# Fitting a minibinder to a Hoyosella acetyltransferase

The binder covers a mixed surface on a GCN5-like N-acetyltransferase from Hoyosella. A helical stretch offers acidic and hydrophobic side chains, the neighboring strands carry several basic ones, and loops expose leucines and a histidine. Every structure and binding change here is a computer prediction, not an observation.

Target sequence: MWAIRPVQDADSEQLIALIGACWSEFPGCILDVDLEEQWLRAPAAAYAAFGGAFWVADDEGMILGSSGFRPSLASLAEIKGVYVAASARRHGLATVLVKQAEQSALDAGYTGVQAWSDTRFTGAHNLYARLGYARTGRSRDLHDISHSTEIEFAKEL

Starting binder, 63 residues in three helices: MMTPEERETELEALQDRLYDLAVFNKDARSLIERFEELRDDEDASDEAIEDLWKDLRKARRSQ

Predicted starting complex, target first:
């Protein structure tokens, strides 16, 4: 049975593997940790440095999922890093992870959350809609190696 | 010329990319103060934002 716990920097290798496996399902999504995602080398330190929190689902030492929040502009918390291993999907884990990130943002004093989701991640779009997020109509380009365009979802807590 | 909404969206993207690097990348970390100044300046020029993107791209390539 998995348990949700705060991320530790020692989780680095498993998180890289989890995110890499998730991104490999989508054409053009390239995980280059040292070029673009150095936070993954010490994820607890990186999230703490900018006022966030990051969580993992741990099942007897295996990380099956992740989520977190980080402060954004306009006094919102951004839900980030929501990933679930293919073997652990369709059991409600993504919902639990997003709700943990939302609760940690609420505990930190935020009353509103946003999520920026890659246009390719239609499963995530459906998840946010089921959790009461609304599309705001904003989109952004990340100017990254994956040529990512993201759409914004938002919710008041 | 960016609208105010487009400018805020670009700043959100800059923040996202910068914060993913700054703990380990000294060149990216040195950009934090410039980012914070742009974030807090409603009249920041499009050029200043684009210059920050250019310097962030350089920081990605230098280790």
């Amino acid at each position: 049975m998995w348990a949700i716990r705060p991320v530790q920097d020692a989780d680095s290798e498993q998180l890289i593997a989890l995110i890499g496996a998730c991104w490999s399902e989508f054409p053009g999504c390239i995980l280059d940790v040292d070029l673009e995602e150095q936070w993954l080398r010490a994820p607890a330190a990186a999230y703490a440095a900018f006022g966030g929190a990051f969580w993992v689902a741990d099942d007897e030492g295996m990380i099956l999922g992740s989520s977190g929040f980080r402060p954004s502009l306009a006094s919102l918390a951004e839900i980030k890093g929501v990933y679930v291993a293919a073997s652990a999907r369709r059991h409600g884990l993504a919902t639990v992870l997003v709700k943990q990130a939302e609760q940690s943002a609420l505990d930190a004093g935020y009353t509103g959350v946003q999520a920026w989701s890659d246009t390719r991640f239609t499963g995530a779009h459906n998840l946010y809609a089921r959790l009461g997020y609304a599309r705001t109509g904003r989109s952004r380009d990340l100017h990254d190696i994956s040529h990512s365009t993201e759409i914004e979802f938002a919710k008041e807590l | 010329m960016m609208t105010p909404e487009e400018r805020e969206t670009e700043l959100e993207a800059l923040q996202d990319r910068l914060y993913d690097l700054a703990v380990f990348n000294k060149d990216a970390r040195s950009l934090i103060e410039r980012f914070e100044e742009l974030r807090d300046d409603e009249d920041a020029s499009d050029e200043a934002i684009e210059d920050l993107w250019k310097d962030l791209r350089k920081a990605r390539r230098s280790q």

Each variant is made from, and compared with, the best design so far: the parent.

## The loop after helix 1 and the end of helix 3

Carrying L11F/A13G/F24H/R60Y, the complex is predicted to be far less stable than the parent's. The binder's Phe24 had rested against the target's Gln38, Arg41 and Ala42, while its Arg60 reached Leu35 and the His143 backbone. No reliable pose emerges for the variant. Histidine is more polar than phenylalanine and glycine can destabilize a helix, so several causes are plausible.

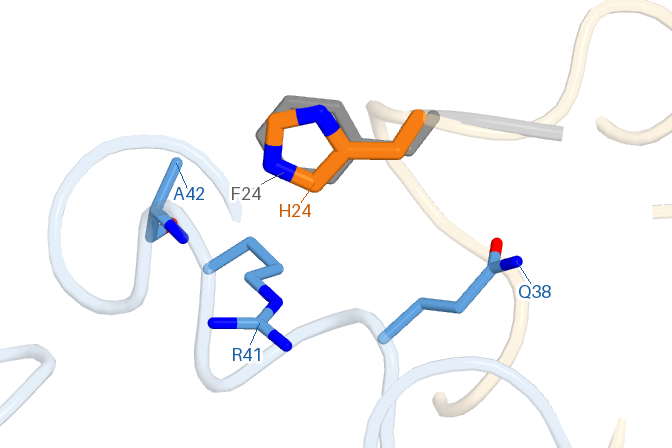
F24H beside the target's Gln38, Arg41 and Ala42, with the old side chain gray, the new one orange and target residues blue. Only one of the repeated predictions is pictured each time, with dashes for its possible hydrogen bonds; only those that persist from model to model count as bonds in the text.

Judged against the parent, the E8F/Y19S/R39A/R60Q variant's predicted hold is about the same. The binder's Phe8 gains packing on the target's Leu73 and Ala74, but Ser19 loses Arg70 and Ala39 only grazes Leu73. Gln60 keeps the target's Leu35 without the hydrogen bond to His143. Gains and losses may cancel, and the parent stays.

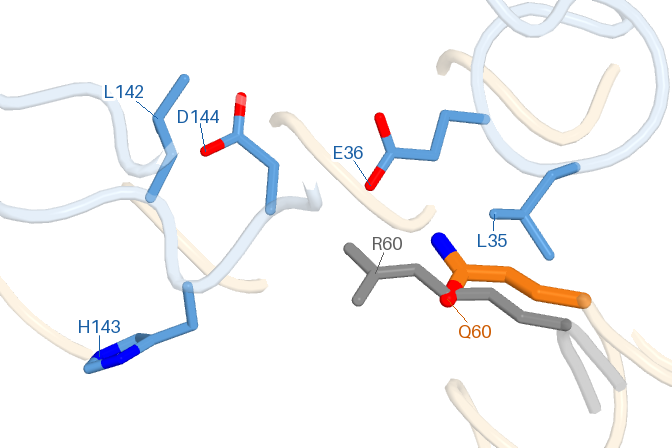
R60Q near the target's Leu35, Glu36 and His143.

Predicted affinity improves with M1G/V23I/R39Y/R60K. The binder's Lys60 trades the His143 hydrogen bond for a salt bridge to the target's Glu36, still touching Leu35. The larger Ile23 covers the target's Ala45 as well as Ala46, Tyr39 takes over the packing on Leu73, and position 1 stays out of steady contact. Charge pairing and extra hydrophobic cover may both help. This variant becomes the parent.

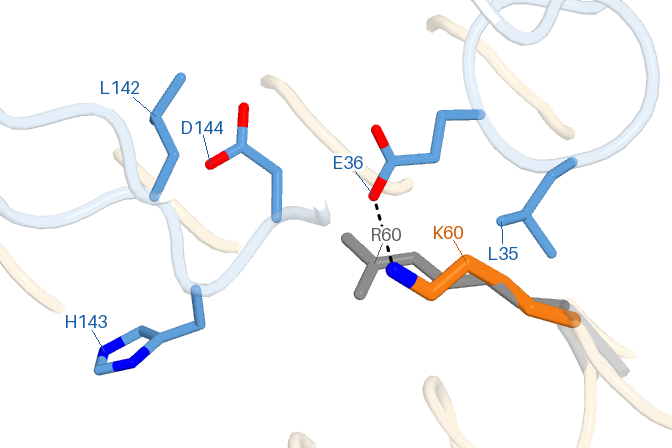
R60K near the target's Leu35, Glu36 and His143.

## The middle of helix 1 and its neighbors

The D16S/D20N/F24Y form is predicted to grip far less tightly. The binder's Asp16 had formed salt bridges with the target's Arg70, Lys80 and Arg140, and Asp20 with Arg70. Their neutral replacements manage only hydrogen bonds there, and Tyr24 finds no lasting contact. Leaving that basic cluster without acidic partners is a likely cost.

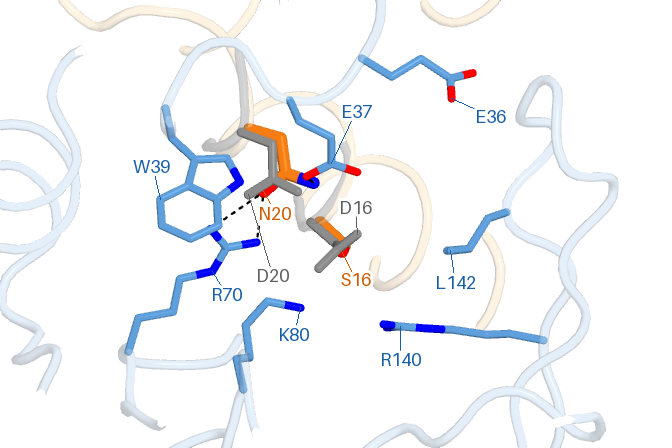
D20N and D16S with the target's Glu37, Arg70, Lys80 and Arg140.

Applied to the parent, E8K/E10H/Q15R/F24M strongly disfavors modelled binding. The binder loses its hydrogen bond from Glu10 to the target's His143. Its new Arg15 bonds to the Pro71 backbone but brings positive charge close to Arg70, which may repel it. Met24 leaves phenylalanine's site for the target's Ala45 and Ala46.

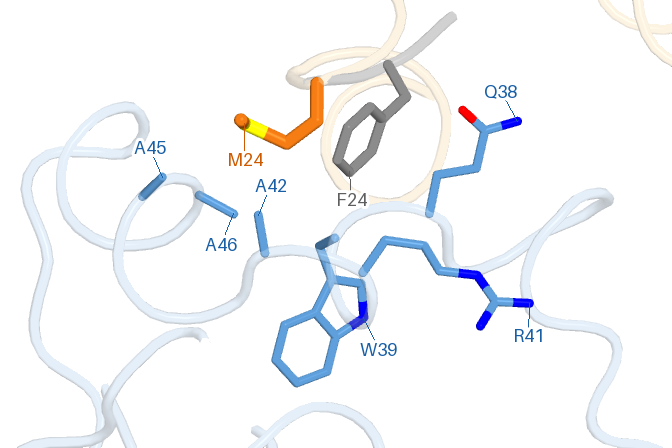
F24M with the target's Gln38, Arg41, Ala42, Ala45 and Ala46.

With L11V/L21M/Q63N, the computed complex appears much less stable. The binder's Met21 keeps the target's Glu36 but loses Gln38, while Val11 and Asn63 behave like their predecessors. Elsewhere, some packing on the target's Phe50 and Ala45 disappears. These modest shifts do not readily explain so large a drop.

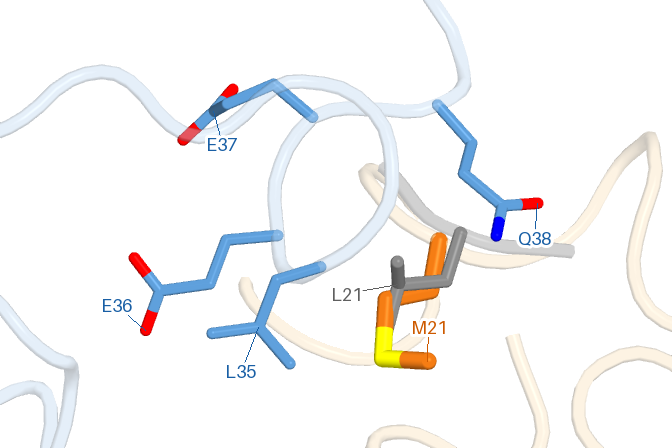
L21M beside the target's Glu36 and Gln38.

The Q15A/Y19K/F24E/F35Y variant's predicted hold is far looser than the parent's. The binder's Ala15 and Tyr35 still touch the target's Leu73, but Glu24 loses phenylalanine's packing. Lys19 keeps the target's Phe50 and Arg70 and adds a hydrogen bond to the Pro71 backbone, though a positive side chain beside Arg70 may be unwelcome.

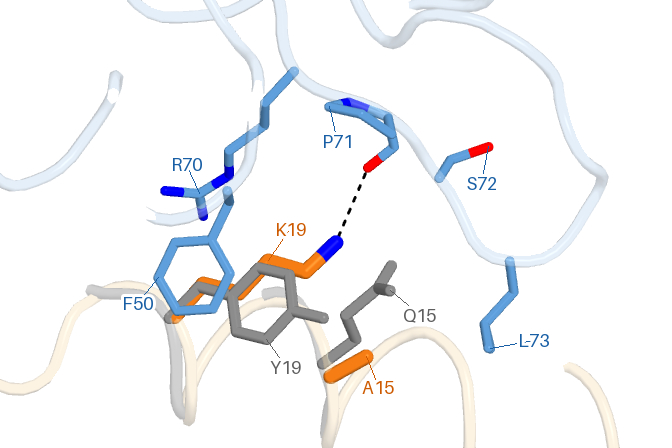
Y19K and Q15A with the target's Phe50, Arg70, Pro71 and Leu73.

## The polar side chains of helix 1

Expected affinity declines sharply with T9E/E12I/R17T/Y39L, and the variant has no dependable pose. In the parent, the binder's Glu12 pairs with the target's Arg138 and its Arg17 with Glu37, while Thr9 and Tyr39 lean on Arg138 and Leu73, respectively. Isoleucine and threonine cannot make those salt bridges, and as beta-branched residues they may also weaken the helix.

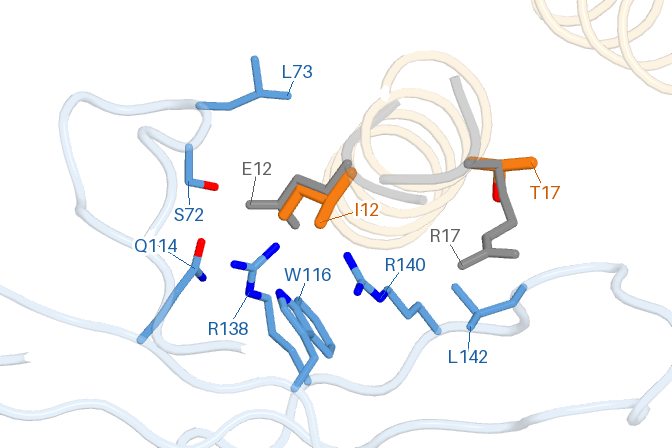
E12I and R17T, laid onto the parent's pose, near the target's Leu73, Arg138, Arg140 and Leu142.

The E8A/Q15Y/R17Q/Q63N form grips much less tightly in the prediction. The binder's Gln17 hydrogen-bonds to the target's Leu142 backbone but gives up the Glu37 salt bridge. Tyr15 still meets Leu73, and Asn63 loses its hydrogen bonds to the target's Asp34 and Gln38. The binder's unchanged Asp20 also loses its backbone bonds to Gln38 and Trp39, suggesting that helix 1 sits differently.

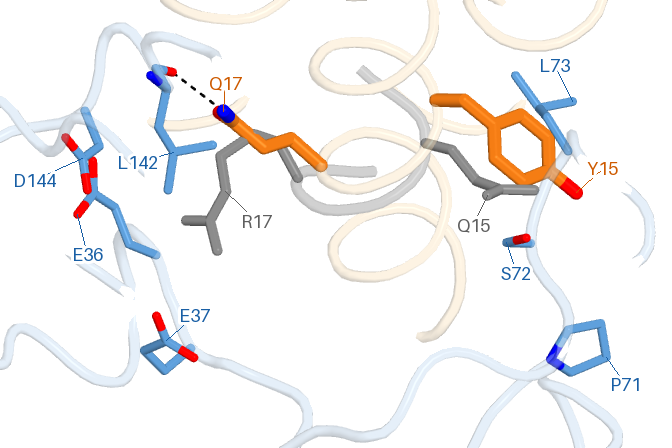
R17Q and Q15Y with the target's Glu37, Leu73 and Leu142.

Introducing E10L/E12I/Y39R is predicted to disfavor binding heavily, leaving no trustworthy pose. The binder's Glu10 and Glu12, partners of the target's His143 and Arg138, both become hydrophobic. Arginine at 39 was already tolerated in the starting design, so suspicion falls on the lost acids, particularly as both variants containing E12I fare badly.

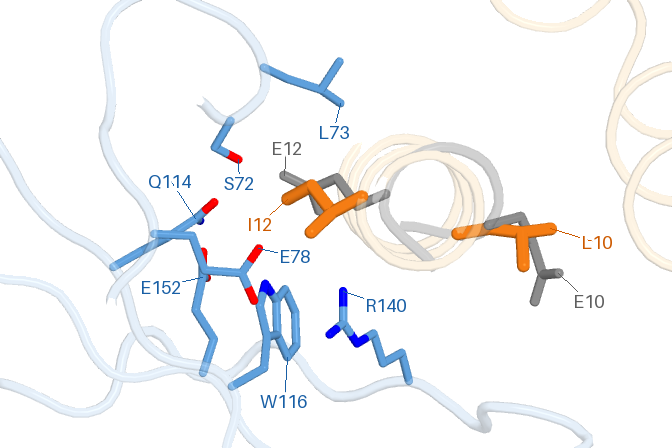
E12I and E10L with the target's Leu73, Trp116, Arg140 and Glu152.

Carrying Q15H/L21K/I23M, the modelled complex is far less stable. The binder's Lys21 scarcely reaches the target, whereas leucine lay against Glu36 and Gln38. His15 retains the target's Leu73 and Met23 extends to Ala49, but the binder's Glu12 slips off Leu73 and Tyr19 off Arg70. Lost packing along helix 1 may outweigh methionine's longer reach.

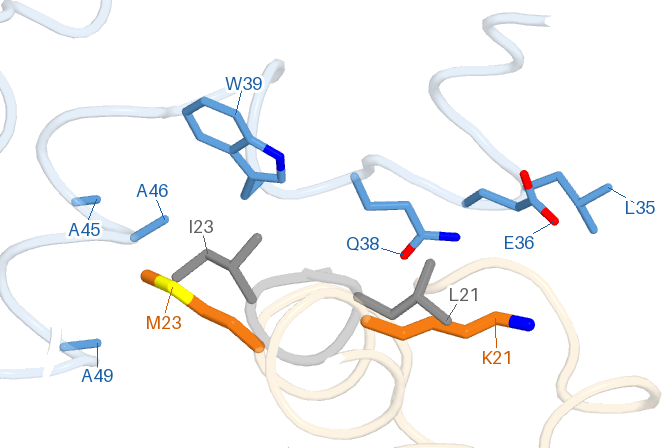
I23M and L21K with the target's Glu36, Gln38, Ala45, Ala46 and Ala49.

## Where the three helices meet the target

Against the parent, the Y19L/F35V/Q63N variant's predicted hold is firmer. The binder's Leu19 packs against the target's Phe50 and Arg70 as tyrosine did, while Val35 and Asn63 largely withdraw. Elsewhere, the binder's Thr9 hydrogen-bonds to Arg138, Ala13 meets Arg140 and Asp16 adds a backbone bond to Arg70, although Glu10 releases His143. Smaller side chains may let helix 1 settle better, but no single change can be credited. This is the new parent.

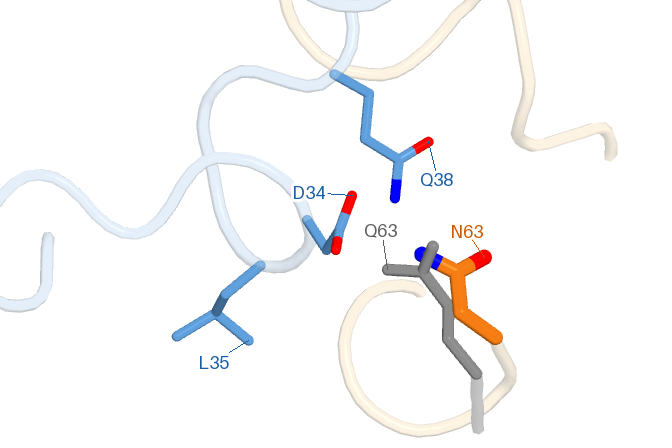
Q63N near the target's Asp34, Leu35 and Gln38.

Predicted affinity falls steeply with D20L/F24K/W53L, and no convincing pose is found. Leucine cannot replace the salt bridge from the binder's Asp20 to the target's Arg70. The variant also removes the binder's Phe24 ring and the Trp53 ring that lay on the target's Leu142 and His143. Any of these losses could matter.

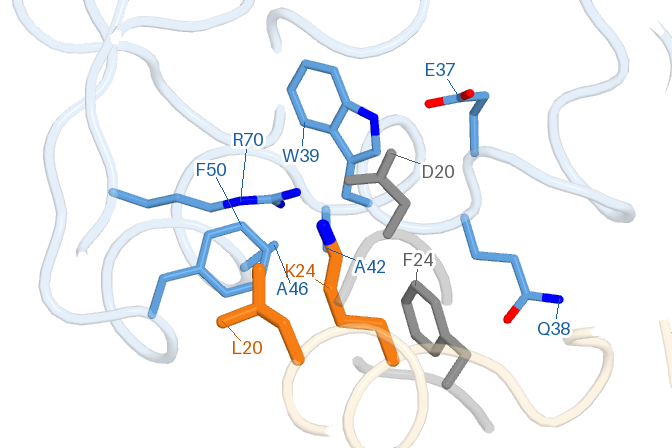
D20L and F24K, laid onto the parent's pose, near the target's Gln38, Trp39, Ala42 and Arg70.

The D20T/L21M/V35Q/W53Y form is expected to grip far less tightly, and its placement is likewise uncertain. The binder keeps Phe24 and an aromatic ring at 53, but again lacks the Asp20 charge that faces the target's Arg70. That loss is a plausible cause, though L21M also appeared in an earlier poor variant.

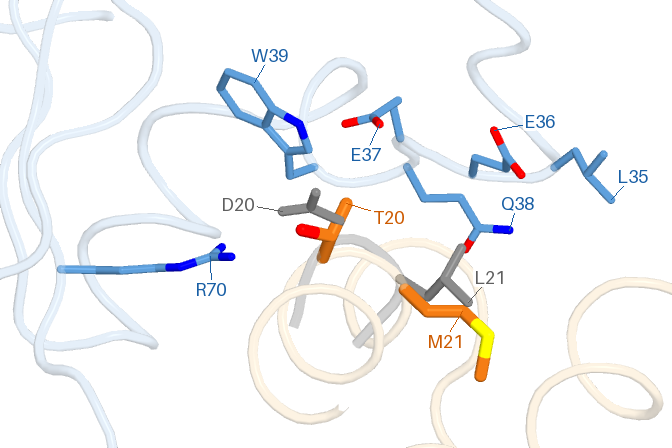
D20T and L21M, laid onto the parent's pose, near the target's Glu36, Gln38, Trp39 and Arg70.

In the parent background, L19I/F24S/W53K disfavors predicted binding. The binder's Ile19 retains the target's Phe50 and Arg70. Ser24 swaps broad packing for a hydrogen bond to Gln38, and Lys53 loses Leu142 and only brushes His143. The missing aromatic surface probably costs something, yet the drop is milder than in other variants lacking Phe24, so their companion changes likely contributed.

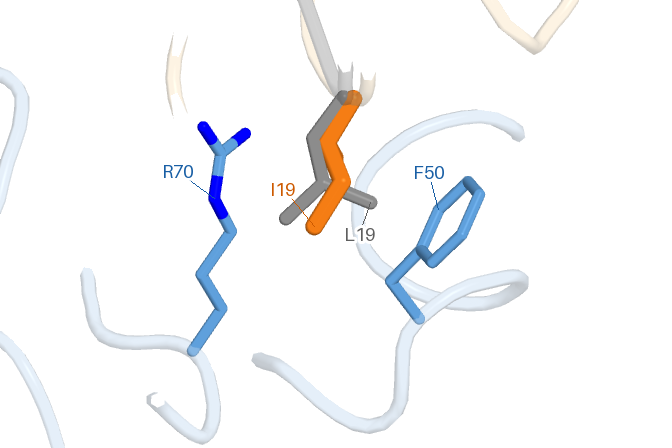
L19I against the target's Phe50 and Arg70.

With A13Q/E36D/K60G, the complex is predicted to be much less stable, with no well-defined pose. The binder's Ala13 sat against the target's Arg140, where glutamine may not fit. Glycine at 60 cannot supply lysine's contacts with the target's Leu35 and Glu36, and may loosen helix 3. The binder's own Glu36 was hardly in contact.

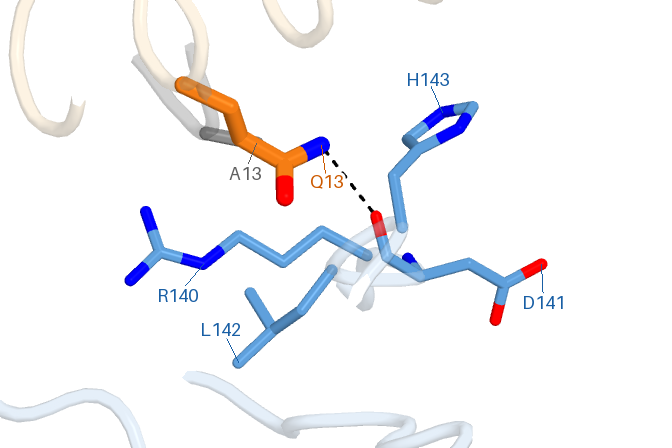
A13Q beside the target's Arg140, Asp141, Leu142 and His143.

## What this surface wants

The best design overall combines M1G/V23I/R39Y/R60K with Y19L/F35V/Q63N. It is predicted to bind far better than the start, with a confidently modelled interface.

Final binder: GMTPEERETELEALQDRLLDLAIFNKDARSLIERVEELYDDEDASDEAIEDLWKDLRKAKRSN

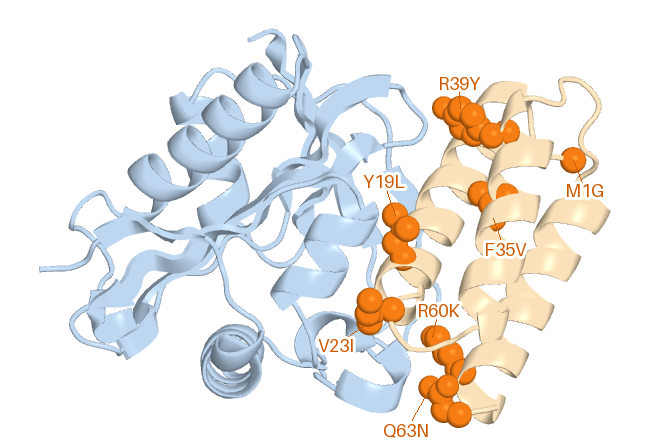
The final complex, with the target pale blue, the binder pale orange and side chains that differ from the start as orange spheres.

Because changes always came in groups, preferences at single positions are inferences. The predictions favor complementary charges along helix 1: the binder's Glu12 facing the target's Arg138, Asp16 facing Arg70, Lys80 and Arg140, Asp20 facing Arg70, and Arg17 facing Glu37. On helix 3, Lys60 pairs with the target's Glu36.

Around these, they favor hydrophobic packing. The binder's Leu19 meets the target's Phe50, Leu21 lies on Glu36 and Gln38, and Ile23 covers Ala45 and Ala46. Aromatic rings suit position 24, against Gln38, Arg41 and Ala42, and position 53, against Leu142 and His143, with phenylalanine and tryptophan the favored choices. The binder's Gln15 and Tyr39 cover Leu73, and a small Ala13 fits beside Arg140.

The predictions argue against neutralizing the binder's paired charges, putting positive side chains at 15 or 19 near the target's Arg70, replacing Leu21 or Phe24, and introducing glycine into the helices.